User: The target is a Hedgehog/Intein (Hint) domain-containing protein from Corynebacterium, and the stretch modelled may be just one domain of it. Target sequence: MDPSLHLRPLPTITTGPHPADIYATGTPLLIPLGAGVVTTIHQTTGNGSSTELTTDDLVTRDTTVGGLWADAALTMLATLGRLTAVHGTALRRRYLTDGLWEVGVIDDPFPAAGLIGHPLLIRPTLRILQDTPQVSVTAGGRLLVLEDDAPPPSLDRVLAGETCSPVLTLTDGALQ
The binder is a 78-residue minibinder. Starting sequence: SSRNLRLFAVLEERDPETGDLVVNVFFHESDDDPVNVTVLLRDGEVIGIVVLSSDGVQPADYLSEDELEEVLRIVESA

Here is the predicted structure of the unmutated complex.
Amino acid sequence: MDPSLHLRPLPTITTGPHPADIYATGTPLLIPLGAGVVTTIHQTTGNGSSTELTTDDLVTRDTTVGGLWADAALTMLATLGRLTAVHGTALRRRYLTDGLWEVGVIDDPFPAAGLIGHPLLIRPTLRILQDTPQVSVTAGGRLLVLEDDAPPPSLDRVLAGETCSPVLTLTDGALQ
Amino acid sequence: SSRNLRLFAVLEERDPETGDLVVNVFFHESDDDPVNVTVLLRDGEVIGIVVLSSDGVQPADYLSEDELEEVLRIVESA
Repeated sequence: MDPSLHLRPLPTITTGPHPADIYATGTPLLIPLGAGVVTTIHQTTGNGSSTELTTDDLVTRDTTVGGLWADAALTMLATLGRLTAVHGTALRRRYLTDGLWEVGVIDDPFPAAGLIGHPLLIRPTLRILQDTPQVSVTAGGRLLVLEDDAPPPSLDRVLAGETCSPVLTLTDGALQ
Repeated sequence: SSRNLRLFAVLEERDPETGDLVVNVFFHESDDDPVNVTVLLRDGEVIGIVVLSSDGVQPADYLSEDELEEVLRIVESA
């Protein structure tokens, strides 16, 4: 397993990779999560930046999309375990306004949106996200938790127009 | 307890801040649910054990004696 892997759900498919650079190096890996949301797979480099993995990486690593997806999820779960062992917790809640908060991952090892990027991660994060399973992911990789049923106007104002997904219901291992 | 944990992965790494050895031992509790046992070692000595399961964050005594013995055996060989 590659410990530098992480997942990054996209808020919409319309932000797809149409720069010629991506097609020249392979096709981006888009893994459906349900409810019209996909995730991508990224690798963090030694300088702290990250690159999106493509179909070329499947060949180089001699693996499948499903294998790489699972490896990324397990690496992230291992990071959550480490942070919990070292700090006593791995996640924090940051309220943005009444009824809306953002998930913070201690030490910021990957975008918090990645926590819904695989069924292996969803069950552990449900215990941390409490009983309100309505979420939205942003273009910036943020994971928002909604306690109310009026998200679009509040999200737009609070996020200063940052693109975010529709409100998703986070169920046992699936988005809806 | 009738829990039957089946090992499916082990991940070893170093904590970037402390340099401590971190061993993550992944089990399936049934068909779907992972149980991640994180063992923290300093100078070869176990200094912490945390379990992430479907029941949330748990201490080492969440594991049976046999389960903990298996985890420590895996960590020793890793």
What does the binding site look like?

Advisor: It is mostly helical. Target residues Leu74, Leu77, Ala78 and Leu80 give it a greasy center, Arg82, Arg123 and Arg127 add positive charge, and Met1, Pro3 and Asp107 sit in loops. The binder covers it with four strands and nearby loops. Each mutant is compared with the best design so far, "the reference". Both the structures and the binding outcomes here are computed; none has been measured.

User: Take Phe27→Glu with Ser54→Pro. Phe27, on strand 2, has no steady target contact. Loop residue Ser54 packs on target Arg123 and hydrogen-bonds to Arg127 through its own backbone. Is the mutant a worse binder than the reference?

Advisor: Yes, it is predicted to bind far worse, so the reference stays. The model no longer places the binder reliably, leaving no new contacts to read. Proline's rigid ring may disturb a loop that bonds through its backbone, but the Phe27 swap could be equally to blame.

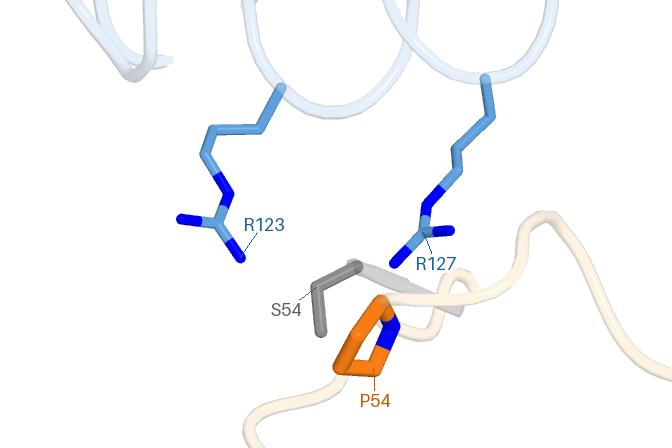
Ser54→Pro laid onto the earlier pose, with the old side chain gray, the new one orange, and target residues Arg123 and Arg127 blue. These views use one predicted model apiece and draw its polar contacts as dashes; only those that persist from model to model count as bonds in the text.

User: Next, Pro34→Met, Leu40→Met and Leu52→Tyr, all on strands. Pro34 packs on target Leu77 and Leu120, Leu40 on Val86, and Leu52 on Leu77, Leu80 and Gly81. Good or bad for binding?

Advisor: Bad: the prediction is far weaker binding, and the reference is unchanged. Again the modelled pose is unreliable. Three reshaped side chains in one packed surface may simply not fit together, tyrosine being the bulkiest, though nothing separates their effects.

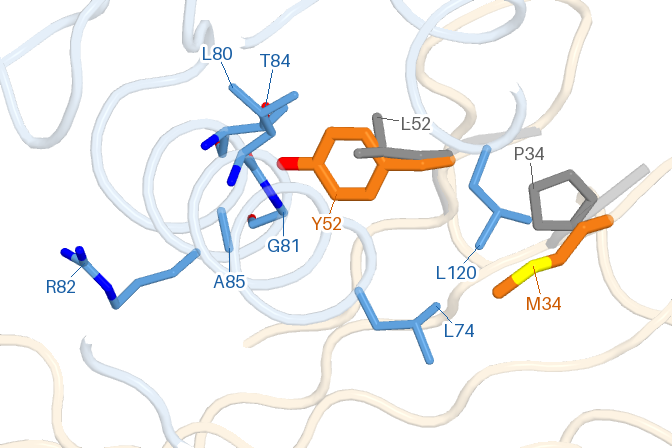
Leu52→Tyr and Pro34→Met laid onto the earlier pose, near target residues Leu74, Leu80, Gly81 and Leu120.

User: Predict the consequence of Val35→Ile plus Ser54→Asp. Val35, on strand 3, has no steady target contact; Ser54 still has its Arg123 packing and backbone bond to Arg127.

Advisor: Probably weaker engagement, by a plain margin, so neither swap is kept. Asp54 keeps the backbone hydrogen bond to Arg127 but loses the packing on Arg123. An acid near arginines sounds helpful, yet no salt bridge appears in the model. That lost packing may matter, while Ile35 still touches nothing steadily.

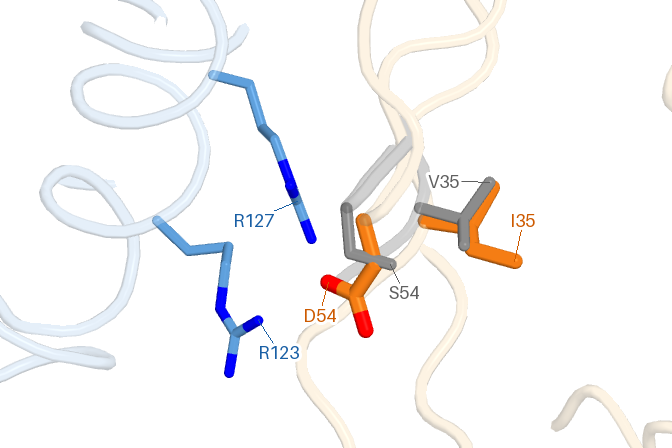
Ser54→Asp and Val35→Ile, with target residues Arg123 and Arg127.

User: Is Asp33→Glu with Pro34→Ile likely to make the binder stickier? Loop residue Asp33 forms a salt bridge with target Arg123, and Pro34 packs on Leu77 and Leu120.

Advisor: Yes, far stickier, by prediction, and both swaps enter the reference. Glu33 keeps the salt bridge and Ile34 the same two leucines, while Phe26 and Asn36 lose their packing on Leu77. The contacts therefore don't explain the gain. One inference is that isoleucine suits a strand better than proline does.

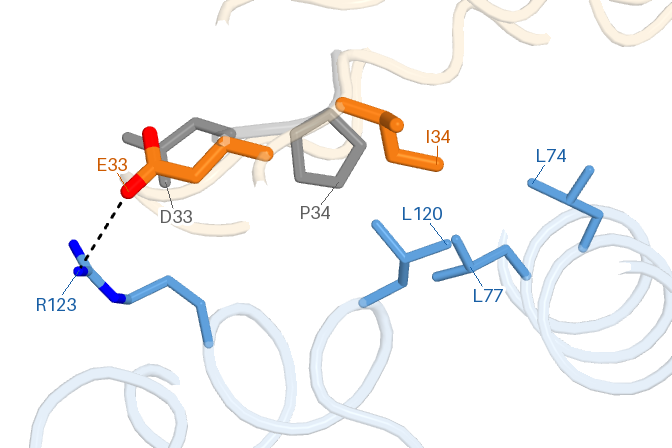
Pro34→Ile and Asp33→Glu, beside target residues Leu74, Leu77, Leu120 and Arg123.

User: If we introduced Glu13→Asp and Val50→Tyr, should we expect improvement? On strand 1, Glu13 lightly touches target Ala78 and Arg82; on strand 4, Val50 packs on Thr84 and Ala85.

Advisor: No, expect a steep decline in predicted binding. The reference stands, and the mutant has no dependable pose. Tyrosine is much larger than valine and may crowd Thr84 and Ala85, but the shorter acid at 13 came along too.

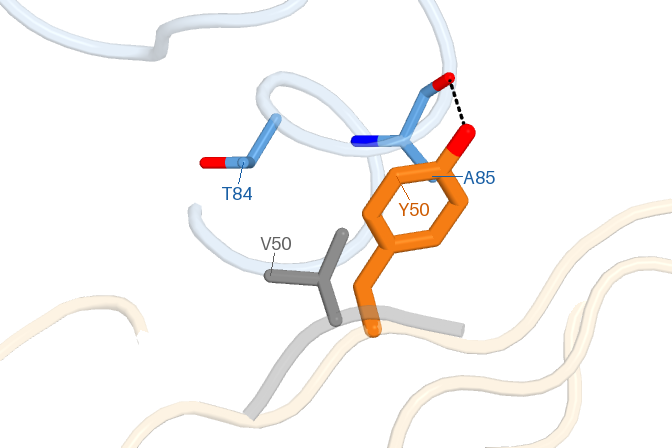
Val50→Tyr, with target residues Thr84 and Ala85.

User: Is the mutant with Asp32→Glu and Pro59→Asp a worse binder? Both are loop residues: Asp32 grazes target Leu120, and Pro59 has no steady contact.

Advisor: No, it is predicted to bind better, and the reference now carries both. Glu32 still touches Leu120 lightly and also comes near Arg123, where opposite charge may help. Asp59 makes no steady contact, so its share is unknown.

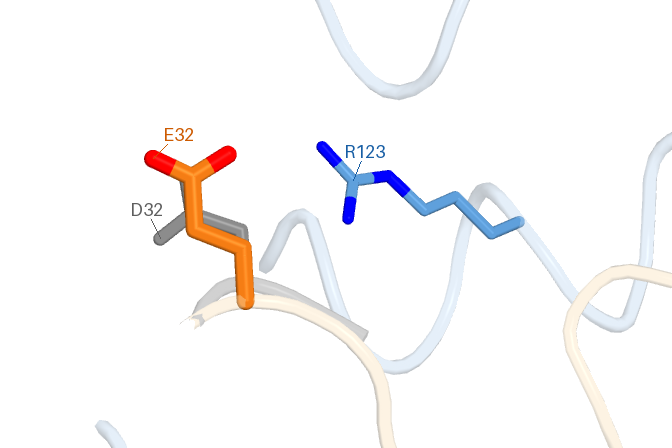
Asp32→Glu, near target residue Arg123.

User: Good or bad: Asn36→Tyr with Val50→Asp? Asn36, on strand 3, hydrogen-bonds through its side chain to the backbone of target Leu77. Val50 packs on Thr84 and Ala85.

Advisor: Bad, with a large predicted loss, so the reference is kept. No trustworthy pose remains. Aspartate puts a charge where valine was packing, and tyrosine adds bulk at 36; either could be responsible.

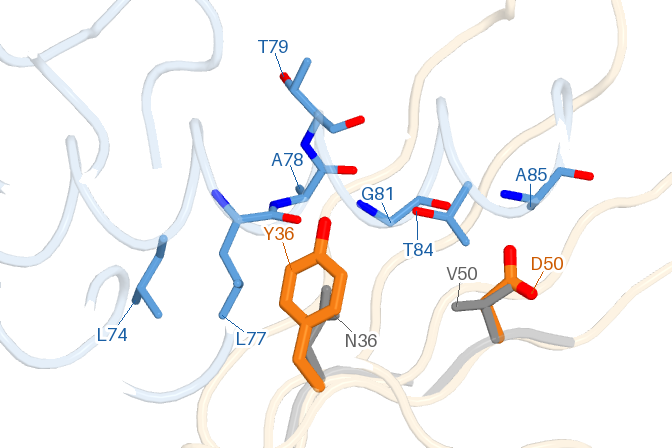
Asn36→Tyr and Val50→Asp laid onto the earlier pose, around target residues Leu77, Ala78, Thr84 and Ala85.

User: Predict the consequence of Val23→Ile, Asn36→Val and Leu52→Ile. Val23, on strand 2, has no steady target contact, Asn36 has its bond to the Leu77 backbone, and Leu52 packs on Leu77 and Leu80.

Advisor: Probably stronger engagement, a plain predicted gain, and all three join the reference. Val36 trades the hydrogen bond for packing on Leu77, and Ile52 packs on Leu80 and Pro124. Ile23 still lacks a steady contact. A greasy side chain at 36 plausibly suits the leucine-rich surface, though the three swaps are not separated.

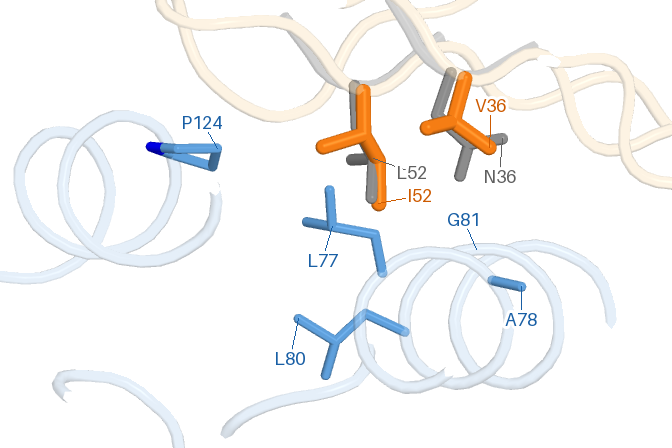
Leu52→Ile and Asn36→Val, among target residues Leu77, Leu80, Gly81 and Pro124.

User: Are Pro16→Ala and Ser53→Lys likely to make it stickier? Both sit in loops, Pro16 brushing target Arg82 and Ser53 brushing Pro124.

Advisor: No, likely far less sticky in the prediction; the reference remains. Ala16 loses its light contact and Lys53 still only brushes Pro124. Elsewhere, Ile34 loses Leu77, and Ile52 exchanges Leu80 and Pro124 for Gly81. Lysine's positive charge near the arginines may hurt, but the contacts only partly explain so large a drop.

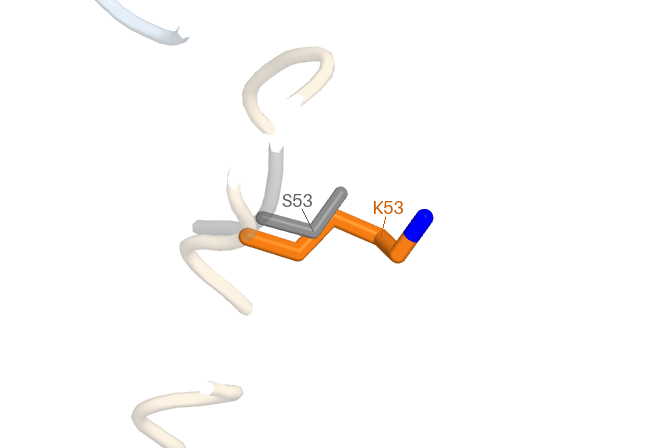
Ser53→Lys, with no target residue close enough to be drawn.

User: If we introduced Glu33→Asp, Leu40→Ala and Ser54→Ala, should we expect improvement? Glu33 has its salt bridge with target Arg123, Leu40 packs on Ala85 and Val86, and Ser54 packs on Arg123.

Advisor: No, expect no meaningful change in predicted binding, and the reference is retained. Asp33 keeps the salt bridge and Ala54 the packing. Ala40 reaches only Ala85, and Ile52 loses Pro124, but Glu13 gains packing on Arg82 and Asp15 a hydrogen bond to His87. Those gains may offset the losses.

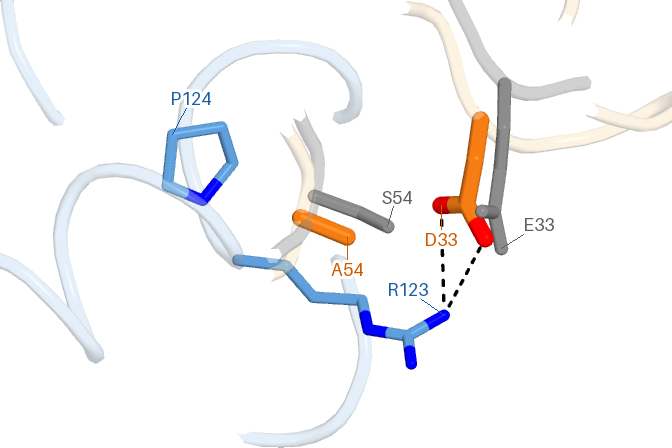
Ser54→Ala and Glu33→Asp, with target residues Arg123 and Pro124.

User: Is the mutant with Glu13→Gln, Thr38→Pro and Leu40→Phe a worse binder? Glu13 lightly touches target Pro3, Ala78 and Arg82; strand 3's Thr38 packs on Gly81 and Leu40 on Ala85 and Val86.

Advisor: Yes, far worse by prediction, and the reference holds. The pose is lost. Proline often disrupts strands, a reasonable suspicion at 38, but the loss of charge at 13 and the added bulk at 40 are also candidates.

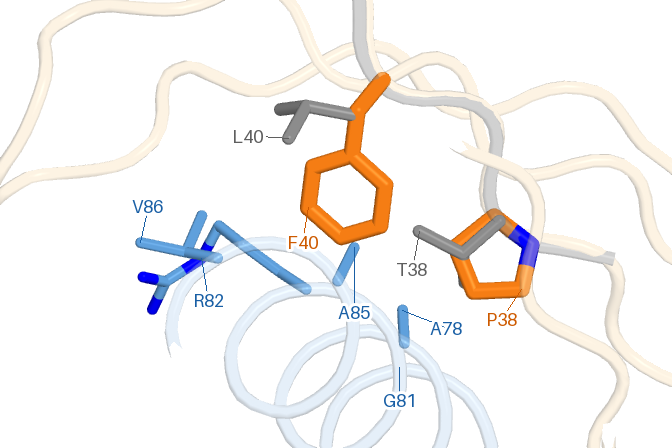
Leu40→Phe and Thr38→Pro laid onto the earlier pose, near target residues Gly81, Arg82, Ala85 and Val86.

User: Good or bad: Val22→Asp with Leu40→Phe? Val22, on strand 2, packs on target Arg82, and Leu40 packs as before.

Advisor: Bad, again by a large predicted margin, leaving the reference alone. No stable placement emerges. Aspartate could in principle attract Arg82, so losing valine's greasy packing may cost more than the charge offers. Phe40 may contribute as well.

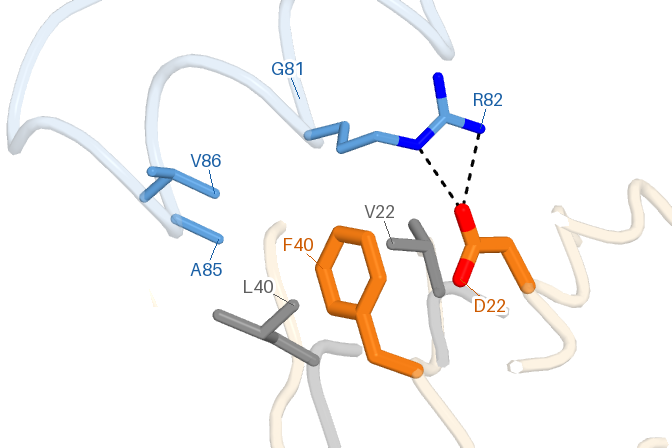
Leu40→Phe and Val22→Asp, with target residues Gly81, Arg82, Ala85 and Val86.

User: Predict the consequence of Thr38→Asp, Ser53→Tyr and Asp55→Lys. Thr38 packs on target Gly81, while loop residues Ser53 and Asp55 graze Pro124 and Arg127.

Advisor: Probably much weaker engagement, so the reference is untouched. The model gives no settled pose. Lys55 would set positive charge near Arg127, a likely repulsion, but the other two swaps may be just as costly.

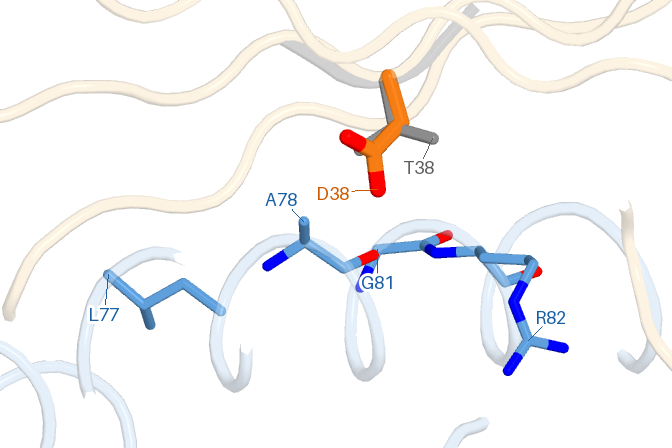
Thr38→Asp laid onto the earlier pose, near target residues Leu77, Ala78, Gly81 and Arg82.

User: Is Glu17→Lys plus Ser54→Ala likely to make the binder stickier? Loop residue Glu17 sits near target Asp107, a like charge, and Ser54 packs on Arg123.

Advisor: No, likely unchanged, according to the prediction, and the reference stays. Lys17 turns the clash of charges into a salt bridge with Asp107, and Ala54 keeps its packing. Perhaps this contact at the edge adds little; the model doesn't say why.

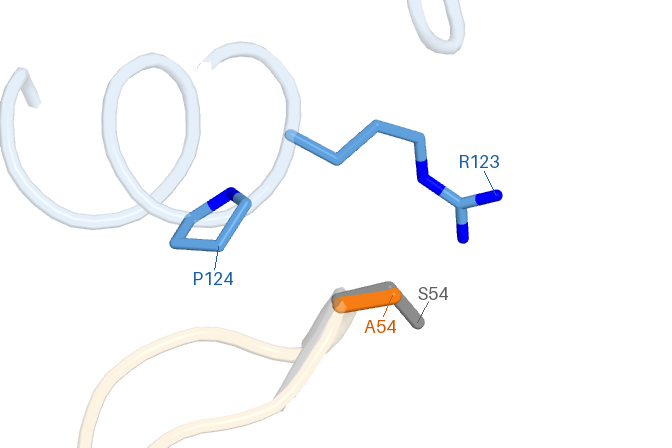
Ser54→Ala, with target residues Arg123 and Pro124.

User: If we introduced Leu11→Lys and Asp55→Tyr, should we expect improvement? Leu11, on strand 1, packs on target Pro3, and Asp55 grazes Arg127.

Advisor: No, expect a plain decline in predicted binding; the reference is kept. Lys11 packs on Met1 and hydrogen-bonds to its backbone, Tyr55 still grazes Arg127, and Glu13 gains a salt bridge with Arg82. Both swaps make the binder more positive facing an arginine-rich site, which may outweigh those gains.

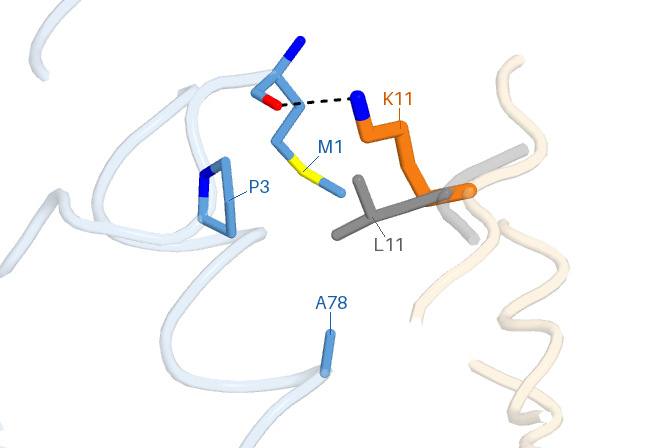
Leu11→Lys, beside target residues Met1, Pro3 and Ala78.

User: Is the mutant with Ser54→Met and Asp55→Glu a worse binder? Ser54 packs on target Arg123, and Asp55 grazes Arg127.

Advisor: No, it is predicted to bind about the same, so the reference does not change. Met54 packs on Leu120, Arg123 and Pro124, and Glu55 forms salt bridges with Arg123 and Arg127, but Ile52 loses Pro124. Extra contacts here don't translate into a predicted gain, and the contacts don't show why.

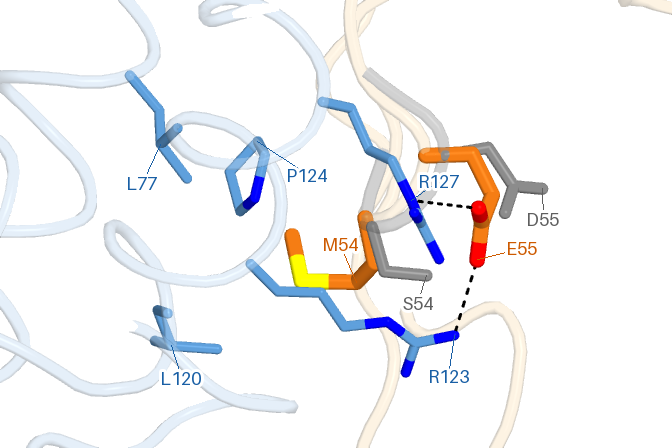
Ser54→Met and Asp55→Glu, around target residues Leu120, Arg123, Pro124 and Arg127.

User: Good or bad: Leu11→Glu with Glu13→Ala? Leu11 packs on target Pro3, and Glu13 lightly touches Pro3, Ala78 and Arg82.

Advisor: Neither good nor bad: predicted binding is about the same, and the reference stands. Glu11 packs on Met1 and hydrogen-bonds to its backbone, while Ala13 has no steady contact. The new contacts at 11 may compensate for what 13 gives up.

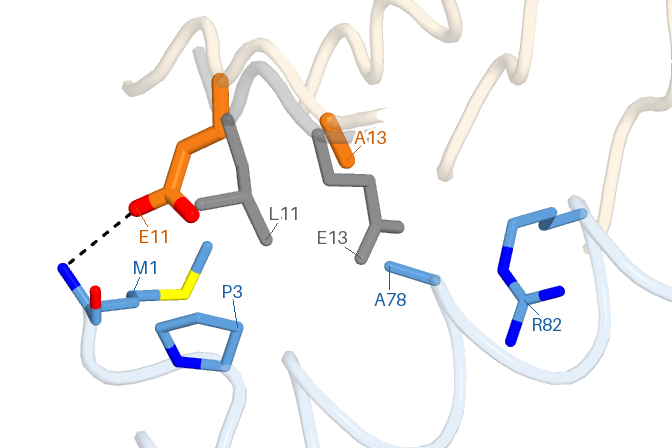
Leu11→Glu and Glu13→Ala, with target residues Met1, Pro3, Ala78 and Arg82.

User: Which design is best overall?

Advisor: The reference carrying Asp32→Glu, Asp33→Glu, Pro34→Ile, Pro59→Asp, Val23→Ile, Asn36→Val and Leu52→Ile. It is predicted to bind far better than the start. Final sequence: SSRNLRLFAVLEERDPETGDLVINVFFHESDEEIVVVTVLLRDGEVIGIVVISSDGVQDADYLSEDELEEVLRIVESA

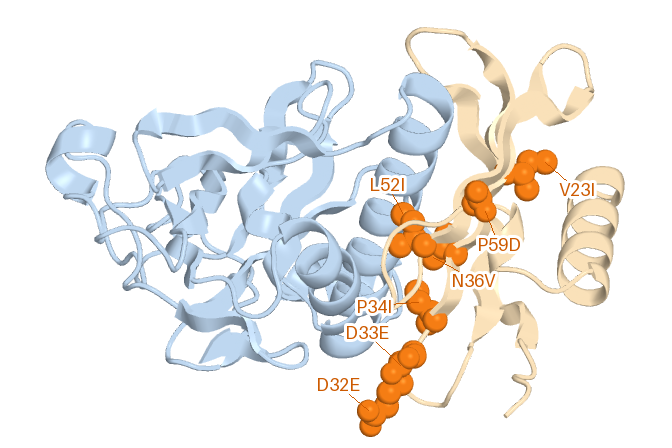
The whole final complex, target pale blue and binder pale orange, with side chains that differ from the start as orange spheres.

User: So what does this target want from a binder?

Advisor: The predictions favor a greasy strand surface over the target's leucines: Phe8, Phe26, Ile34, Val36 and Ile52 carry it in the final model, though the two phenylalanines are never varied. Val22 and Val50 look best left as modest greasy residues, since mutants with aspartate at either, or tyrosine at 50, collapse, always alongside another swap. Position 38 packs on Gly81, and both mutants that replace its threonine fail.

Around the greasy center, acids suit the arginines: Asp15 pairs with Arg82, and either acid at 33 holds Arg123. Position 55 tolerates glutamate, while lysine and tyrosine appear there only in losing combinations. Position 54 accepts serine, alanine or methionine; aspartate and proline come with losses.

Some places are forgiving. Position 11 takes leucine or glutamate, 17 takes either charge, and 40 tolerates alanine, whereas methionine and phenylalanine at 40 appear only in failed mutants. The predictions advise against added bulk or charge in the packed strands, proline in strand 3, and extra positive charge near the arginines. Because swaps came together, these are leanings rather than proven rules.